Minibinder design against the DUF6968 domain-containing protein of Blastococcus saxobsidens

The starting design was a helical minibinder of 94 residues, set against a DUF6968 domain-containing protein from Blastococcus saxobsidens with its first, third and fourth helices at the interface. All structures were predicted, and every binding outcome was computed from them rather than measured.

Target sequence: MTMVQQLGQVVAERRLEAVAADGTRTPVTVLIGAPVPDPAGGGDWFCPHRVDGLGEDSAGGAFGVDSLQALLLSVHALRLGLDQRAEEASVRLEWLGLPDTGLTVPPPFLGLRPRG

Starting design: SRERRRIEKKIELIVKEWAKYLDNVTDEDIEKLLEDAVKKFEELQKRSPIPPRREFNFIVNIVAEVLLKFEKKRGGPAYPLLERFVEVQLRRRQ

Here is the predicted structure of the unmutated complex.
């Protein structure tokens, strides 16, 4: 309930494992909330996200000019934050038993018509 | 400072990841891109404190701007969505 309130409507979830050097496995939960218009106005959208179980529970997000851009940037921010926090905690993040979170998303503004 | 080093690492990660989508970017180019992005971040932070909620977006906007300038300066391919993103963000964000 509290998690839903900070995120609004949860639209996506992923469960990861944090694997310590001694082999201890701890669950890590990633949640992405629906993008919402920024209450400050200006036409921006904000896509919240949350990470539980990797050290301190954390909330974050990213802004965008529309809801989709906010979503894609939020996933990008989420992945970078996970990488940083896993390094700080000296753990490896695994998804489906593989050492990859599976959250790789190309930058939304570099995928259109590059030369080469 | 330690906070500045943390920000520099985030900028580095984004620069290195996004540069993979550009052609023929050398390690020397990446170092220059990183220097330019860090300098721009420091300049913006001196003018106005960056809200924590917007830190990622500031870094993204700065790296996008630096990459666009780099591509244009070297005569690289056009990235119309990147160009539009930079244009919009500069007009709408502080």
């Amino acid at each position: 309930m509290t998690m839903v309130q900070q995120l609004g409507q949860v639209v996506a979830e992923r469960r990861l494992e944090a694997v310590a050097a001694d082999g201890t496995r701890t669950p890590v939960t990633v949640l992405i909330g629906a993008p919402v218009p920024d209450p400050a106005g200006g036409g921006d959208w904000f896509c919240p996200h949350r990470v539980d179980g990797l050290g301190e529970d954390s909330a974050g997000g990213a802004f965008g000019v529309d809801s989709l851009q906010a979503l894609l940037l939020s996933v990008h921010a989420l992945r970078l934050g996970l990488d940083q926090r896993a390094e700080e905690a000296s753990v490896r993040l695994e998804w489906l038993g593989l050492p990859d979170t599976g959250l790789t998303v190309p930058p939304p503004f570099l995928g259109l018509r590059p030369r080469g | 400072s330690r906070e500045r080093r943390r920000i520099e690492k985030k900028i580095e990660l984004i620069v290195k990841e996004w540069a993979k989508y550009l052609d023929n970017v050398t390690d020397e180019d990446i170092e220059k891109l990183l220097e330019d992005a860090v300098k721009k971040f420091e300049e913006l932070q001196k003018r106005s404190p960056i809200p924590p909620r917007r830190e990622f977006n500031f870094i993204v906007n700065i790296v996008a701007e630096v990459l666009l300038k780099f591509e244009k300066k070297r005569g690289g391919p056009a990235y119309p969505l990147l160009e539009r993103f930079v244009e919009v963000q500069l007009r709408r964000r502080q």

The binder's first helix lay along a target helix bearing H76, R79, L80, Q84 and E87. Binder R53, R54 and N57 gathered around target F63, binder F56 rested by target L73, H76 and A77, and binder Y79 and L82 met the target's C-terminal stretch.

Mutant 1. It would seem that R to I at position 54 left predicted affinity for the target lower. This binder loop arginine had formed salt bridges with target D38 and D44 and leaned on F63. Isoleucine cannot pair with acids, which may explain the loss, but the mutant could not be placed reliably enough to read its contacts. R54 stayed.

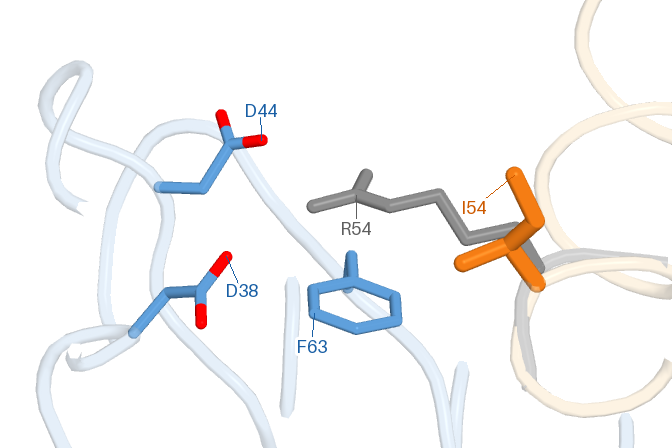
R to I at position 54, overlaid on the earlier design's pose, with the old side chain gray, the new one orange and target D38, D44 and F63 blue. Throughout, dashed lines are the polar contacts of just the one model drawn; the description keeps to bonds found in a majority of the models.

Mutant 2. Looking at R to Y at position 53, the predicted binding verdict was unfavorable. The loop arginine had rested on target F63, whereas tyrosine met target V4 instead, and neighboring binder R54 lost its salt bridge to target D44. A stiff aromatic ring may have fitted this loop poorly. The replacement was dropped.

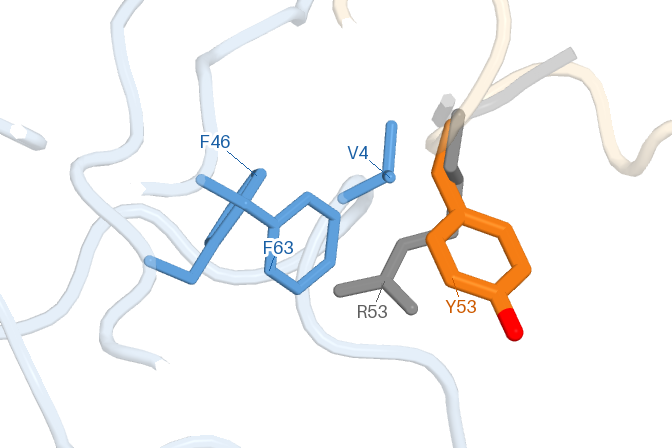
R to Y at position 53, with target V4, F46 and F63.

Mutant 3. For R to H at position 93, predicted binding moved in neither direction. Neither side chain, close to the binder's C-terminus, held a lasting contact with the target, so the arginine's charge probably mattered little there. The starting design remained the best design so far.

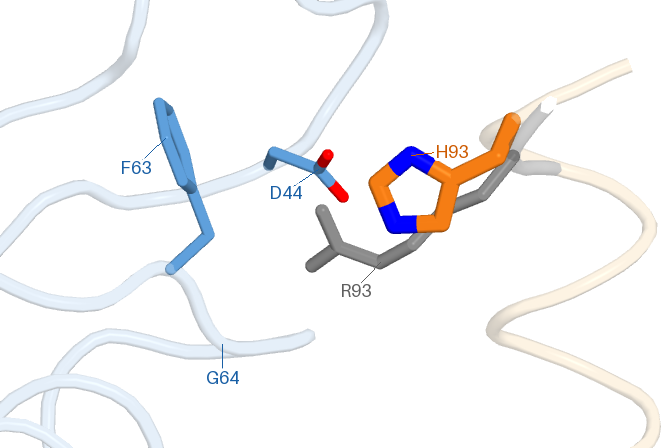
R to H at position 93, with target D44, F63 and G64.

Mutant 4. It would seem that K to A at position 40 left predicted affinity about where it was. This site on the second helix did not engage the target with either residue. Elsewhere, binder Y79 lost contact with target P114 at no evident cost. The alanine was not kept.

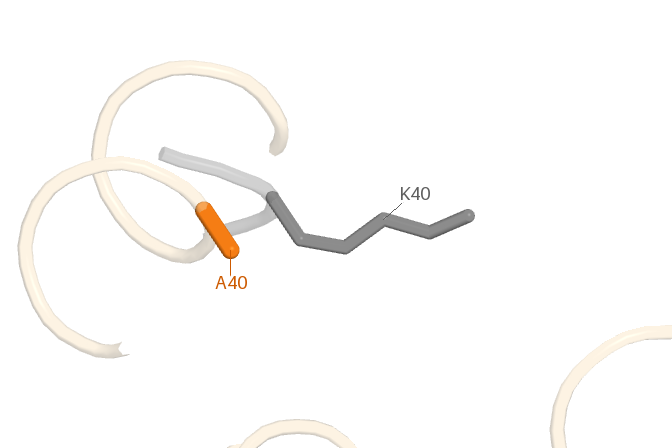
K to A at position 40, with no target residue near enough to draw.

Mutant 5. Looking at R to I at position 53, the computed binding verdict was neutral. Isoleucine preserved the contact with target F63 and added V4 and F46, a hydrophobic group suited to its side chain. These gains may have offset the loss of the salt bridge from binder R54 to target D44 and of the contact from binder L82 to target L110. Tyrosine had broken the same bridge, so that break alone seemed insufficient to explain mutant 2. R53 was retained.

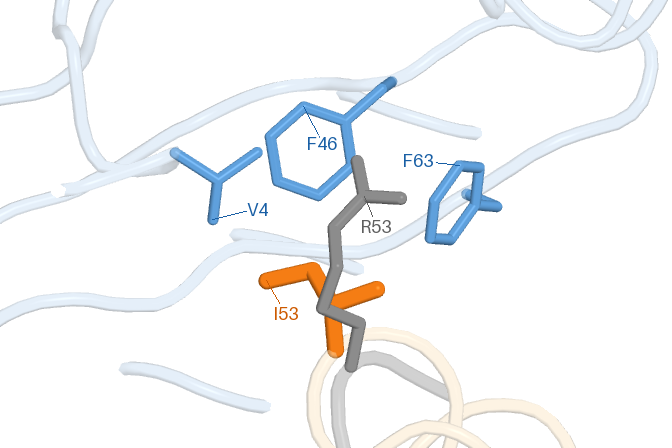
R to I at position 53, with target V4, F46 and F63.

Mutant 6. For K to L at position 10 together with L to R at position 13, the direction of predicted binding was upward. On the first helix, K10 had lain against target Q84, while L10 settled on the hydrophobic target L80. L13 had only grazed L80, while R13 reached target D83 and Q84 and formed a salt bridge with E87. Each new side chain suited its partners, and neither could be credited alone. This became the best design so far.

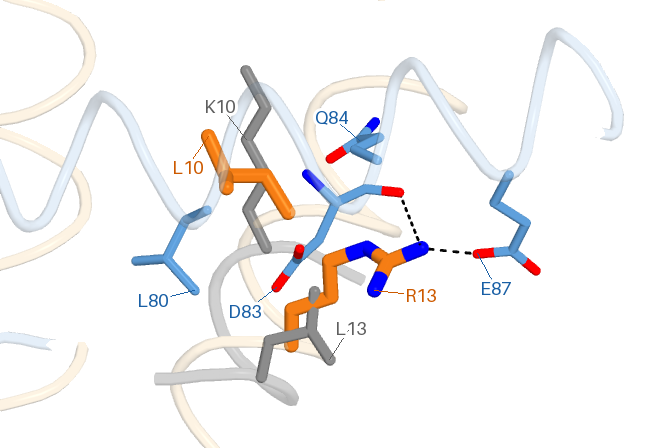
K to L at position 10 and L to R at position 13, with target L80, D83, Q84 and E87.

Mutant 7. It would seem that V to Q at position 88 left modelled affinity essentially unchanged. Valine on the fourth helix had sat against target V65, which the polar glutamine only brushed. Binder Y21 gained contact with target P106, and binder R92 parted from target D44. The small hydrophobic contact appeared dispensable or compensated, and V88 stayed.

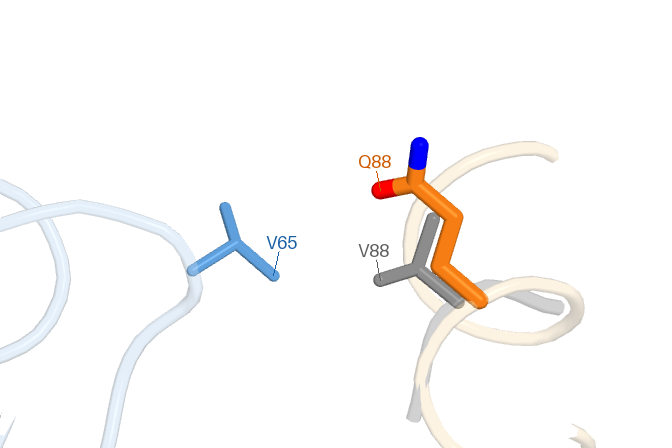
V to Q at position 88, with target V65.

Mutant 8. Looking at I to A at position 14, N to G at position 61 and Y to D at position 79, the predicted binding verdict was favorable. On the first helix, A14 scarcely reached target L80, which isoleucine had pressed against. Position 61, on the third helix, had no stable partner before or after. Loop residue Y79 had lain along target L112, R113 and P114, whereas D79 only skimmed G111, L112 and R113. Binder L10 and W18 gained packing against target Q84 and H76, respectively, but binder R54 lost its bridge to D38, and binder L81 and F85 left L110 and Q69. Smaller side chains may have let the binder settle differently, though the contacts did not clearly explain the gain. All three replacements were carried forward, their separate effects unknown.

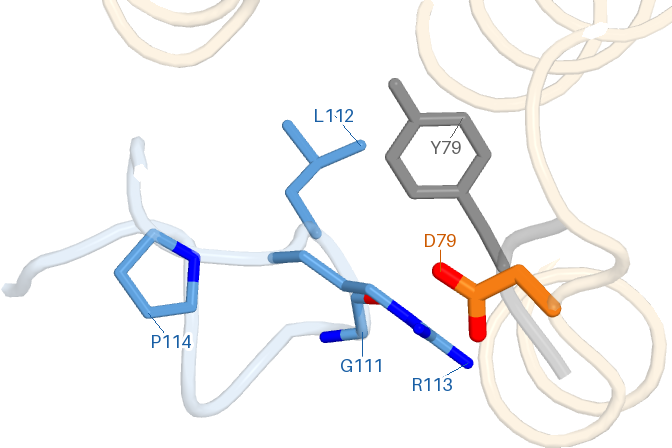
Y to D at position 79, with target G111, L112, R113 and P114.

Mutant 9. For L to F at position 10, predicted binding showed no clear movement. Both residues lay against target L80 and Q84, with a backbone hydrogen bond to Q84. Other contacts shifted both ways: binder R92 gained a salt bridge with target D44, for example, while binder F56 traded target L80 for A62. Either hydrophobic side chain seemed to serve, and leucine stayed.

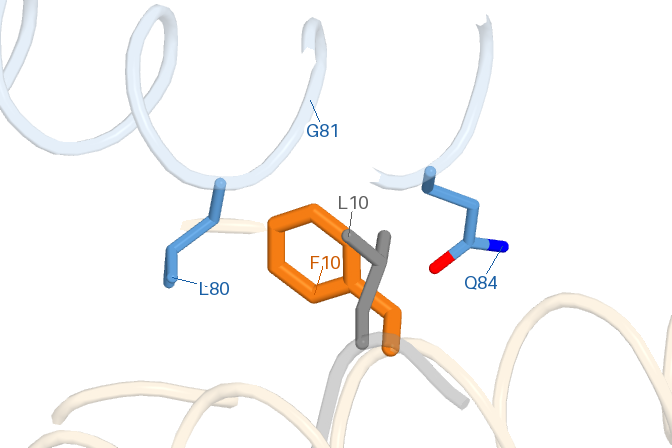
L to F at position 10, with target L80, G81 and Q84.

Mutant 10. It would seem that Y to F at position 21 with R to W at position 53 left predicted affinity far lower. Without its hydroxyl, the first-helix ring shifted from target P107 and P108 to P106, P107 and R113. Tryptophan kept target F63 and reached V4, but gave up the salt bridge that R53 by then made with target D38. Binder F56 also lost target L80. The missing charge and bulky ring at 53 were plausible causes, in keeping with mutant 2, but the replacements were not separated. Both were dropped.

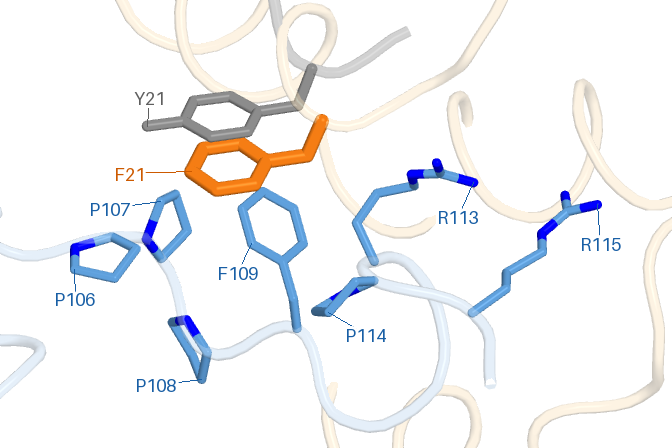
Y to F at position 21, with target P106, P107, P108 and R113 among the residues drawn.

Mutant 11. Looking at R to G at position 13, the computed binding verdict was favorable. Glycine surrendered the arginine's contacts with target D83, Q84 and E87 and hardly touched L80, and binder L10 lost its hold on Q84. In exchange, binder R2 formed a salt bridge with target E88, and binder R6 lay against Q84 in place of a backbone hydrogen bond. Removing the long side chain may have allowed the start of the helix to seat better. This became the best design so far.

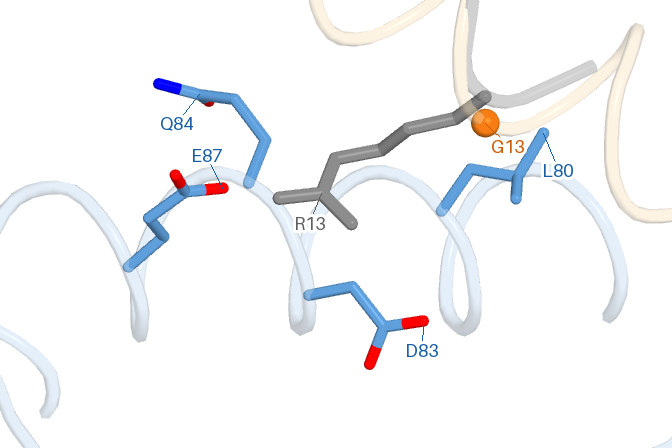
R to G at position 13, with target L80, D83, Q84 and E87.

Mutant 12. For R to H at position 6, the direction of predicted binding was downward. Histidine kept the first-helix contact with target Q84 and even added a hydrogen bond, but the salt bridge between binder R2 and target E88 disappeared. That bridge, or the arginine's own charge near an acidic patch, may have been worth more than the new bond. R6 stayed.

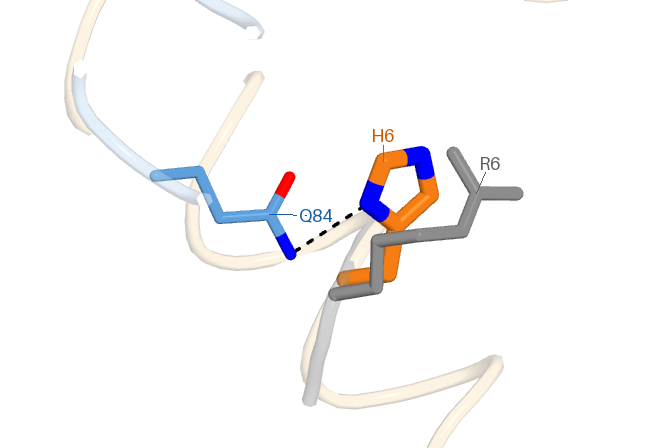
R to H at position 6, with target Q84.

Mutant 13. It would seem that Y to L at position 21 with F to K at position 85 left predicted affinity much lower. Y21 had rested on target P107 and R113, while leucine only grazed R113. F85, on the fourth helix, had covered target L73 and L110, while lysine met F109 instead. Losing aromatic surface and bringing a charge to a hydrophobic patch could each have hurt. Neither replacement was tested alone, and neither was kept.

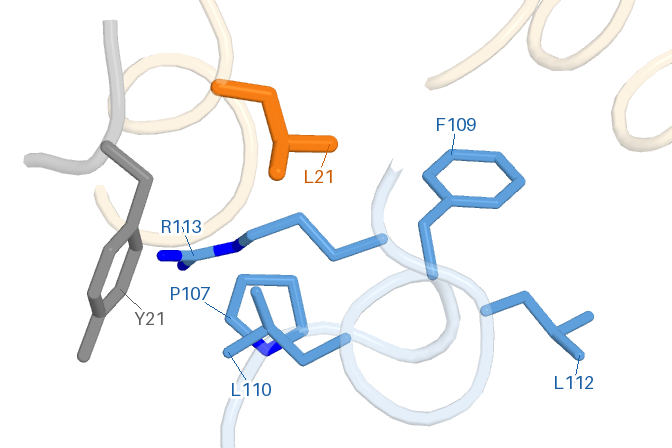
Y to L at position 21, with target P107, F109, L110, L112 and R113.

Mutant 14. Looking at G to L at position 13, E to D at position 17 and P to R at position 52, the predicted binding verdict was neutral. Leucine reached target D83 and Q84, and binder L10 regained Q84. The shorter acid at 17, also on the first helix, preserved the salt bridge to target R79. Loop residue P52 had brushed target M3, whereas arginine found no regular partner. The added contacts brought no net benefit, and the set was not adopted.

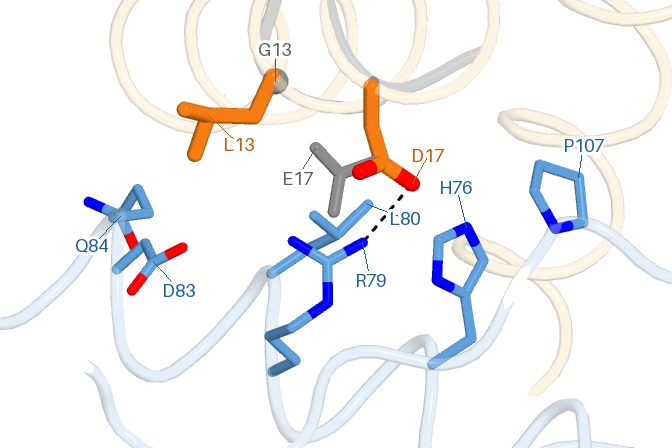
G to L at position 13 and E to D at position 17, with target residues including R79, L80, D83 and Q84.

Mutant 15. For V to I at position 38, computed binding stayed about level. Neither residue on the second helix made lasting contact with the target, so an extra methyl group presumably had little to act on. V38 remained.

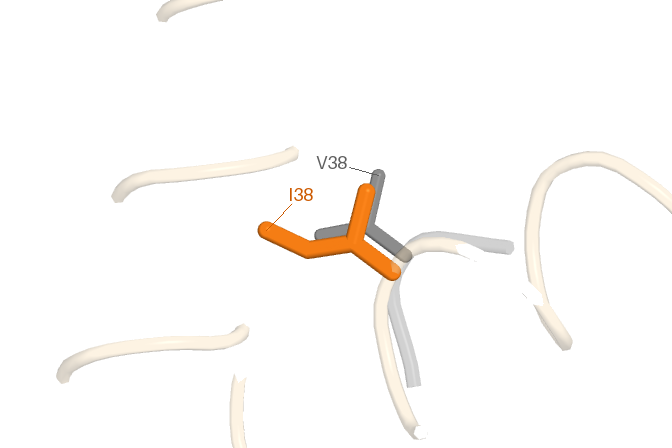
V to I at position 38, with no target residue near enough to draw.

Mutant 16. It would seem that A to I at position 14 with P to R at position 52 left predicted affinity lower. Isoleucine restored close contact with target L80, but binder R2 lost its bridge to target E88 and binder K9 left target Q84. R52 again lacked the proline's light touch on target M3. Bulk at 14 may have propped the first helix away, which would agree with mutants 8 and 14, although no mutant isolated it. Both replacements were dropped.

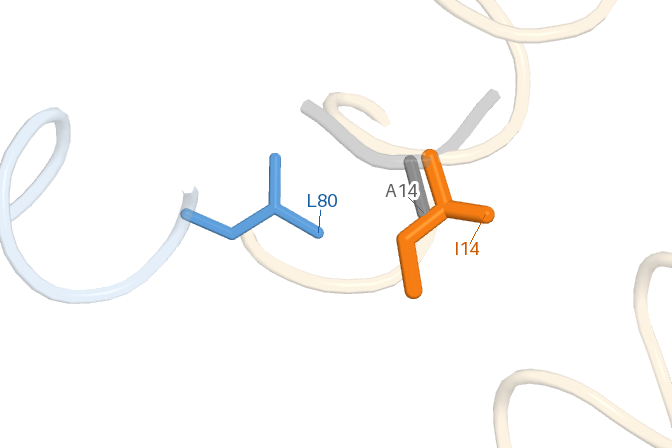
A to I at position 14, with target L80.

Mutant 17. Looking at W to A at position 18, the modelled binding verdict was neutral. The first-helix tryptophan had hydrogen-bonded to target H76 and lain against H76 and L110, whereas alanine only skimmed L110 and L112. Binder E17 gained contact with H76, perhaps compensating in part, but the contacts did not fully explain why so large a side chain could be spared. W18 was retained.

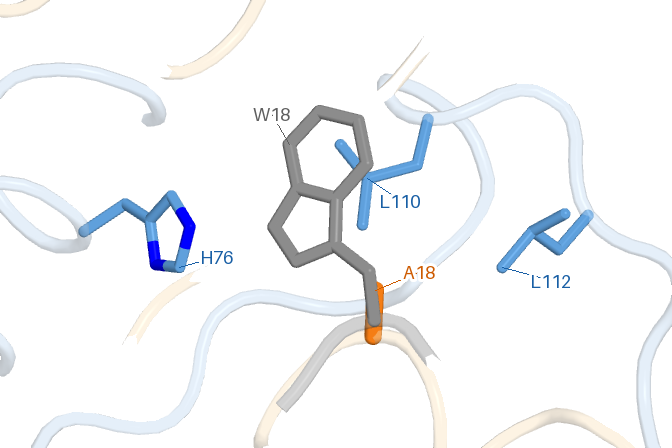
W to A at position 18, with target H76, L110 and L112.

The best design overall was mutant 11, which had a confidently modelled interface and was predicted to bind far better than the start. Its net replacements were K to L at position 10, L to G at position 13, I to A at position 14, N to G at position 61 and Y to D at position 79.

Final design: SRERRRIEKLIEGAVKEWAKYLDNVTDEDIEKLLEDAVKKFEELQKRSPIPPRREFNFIVGIVAEVLLKFEKKRGGPADPLLERFVEVQLRRRQ

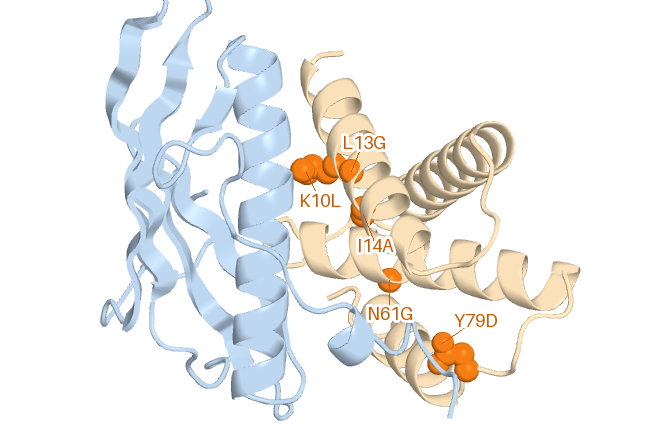
The final complex, with the target pale blue, the binder pale orange and the side chains that differ from the start as orange spheres.

The predictions favored a first helix that matched the chemistry of the target helix beside it: basic binder R2, R6 and K9 toward target E88, Q84 and E87, a hydrophobic leucine or phenylalanine at 10 on target L80, and an acid of either length at 17 opposite target R79. Small residues at 13 and 14 accompanied the best result, although leucine at 13 was tolerated in one combination, and A14, G61 and D79 were favored only as a group. Elsewhere, the modelled interface rested on binder R53 and R54 beside target D38, D44 and F63, and on aromatic binder Y21 by target P107 and F85 over target L73 and L110. Binder F56 on the target helix and N57 on the backbone of target F63 also took part, but were never varied.

The predictions disfavored isoleucine at binder position 54, an aromatic ring at 53 and histidine at 6. On the evidence of paired replacements only, they also argued against bulk at 14 and against giving up Y21 or F85. The replacements tried at 18, 38, 40, 88 and 93 made little difference. Extra contacts at one side chain were a poor guide to predicted binding, which seemed to depend more on how the whole binder sat.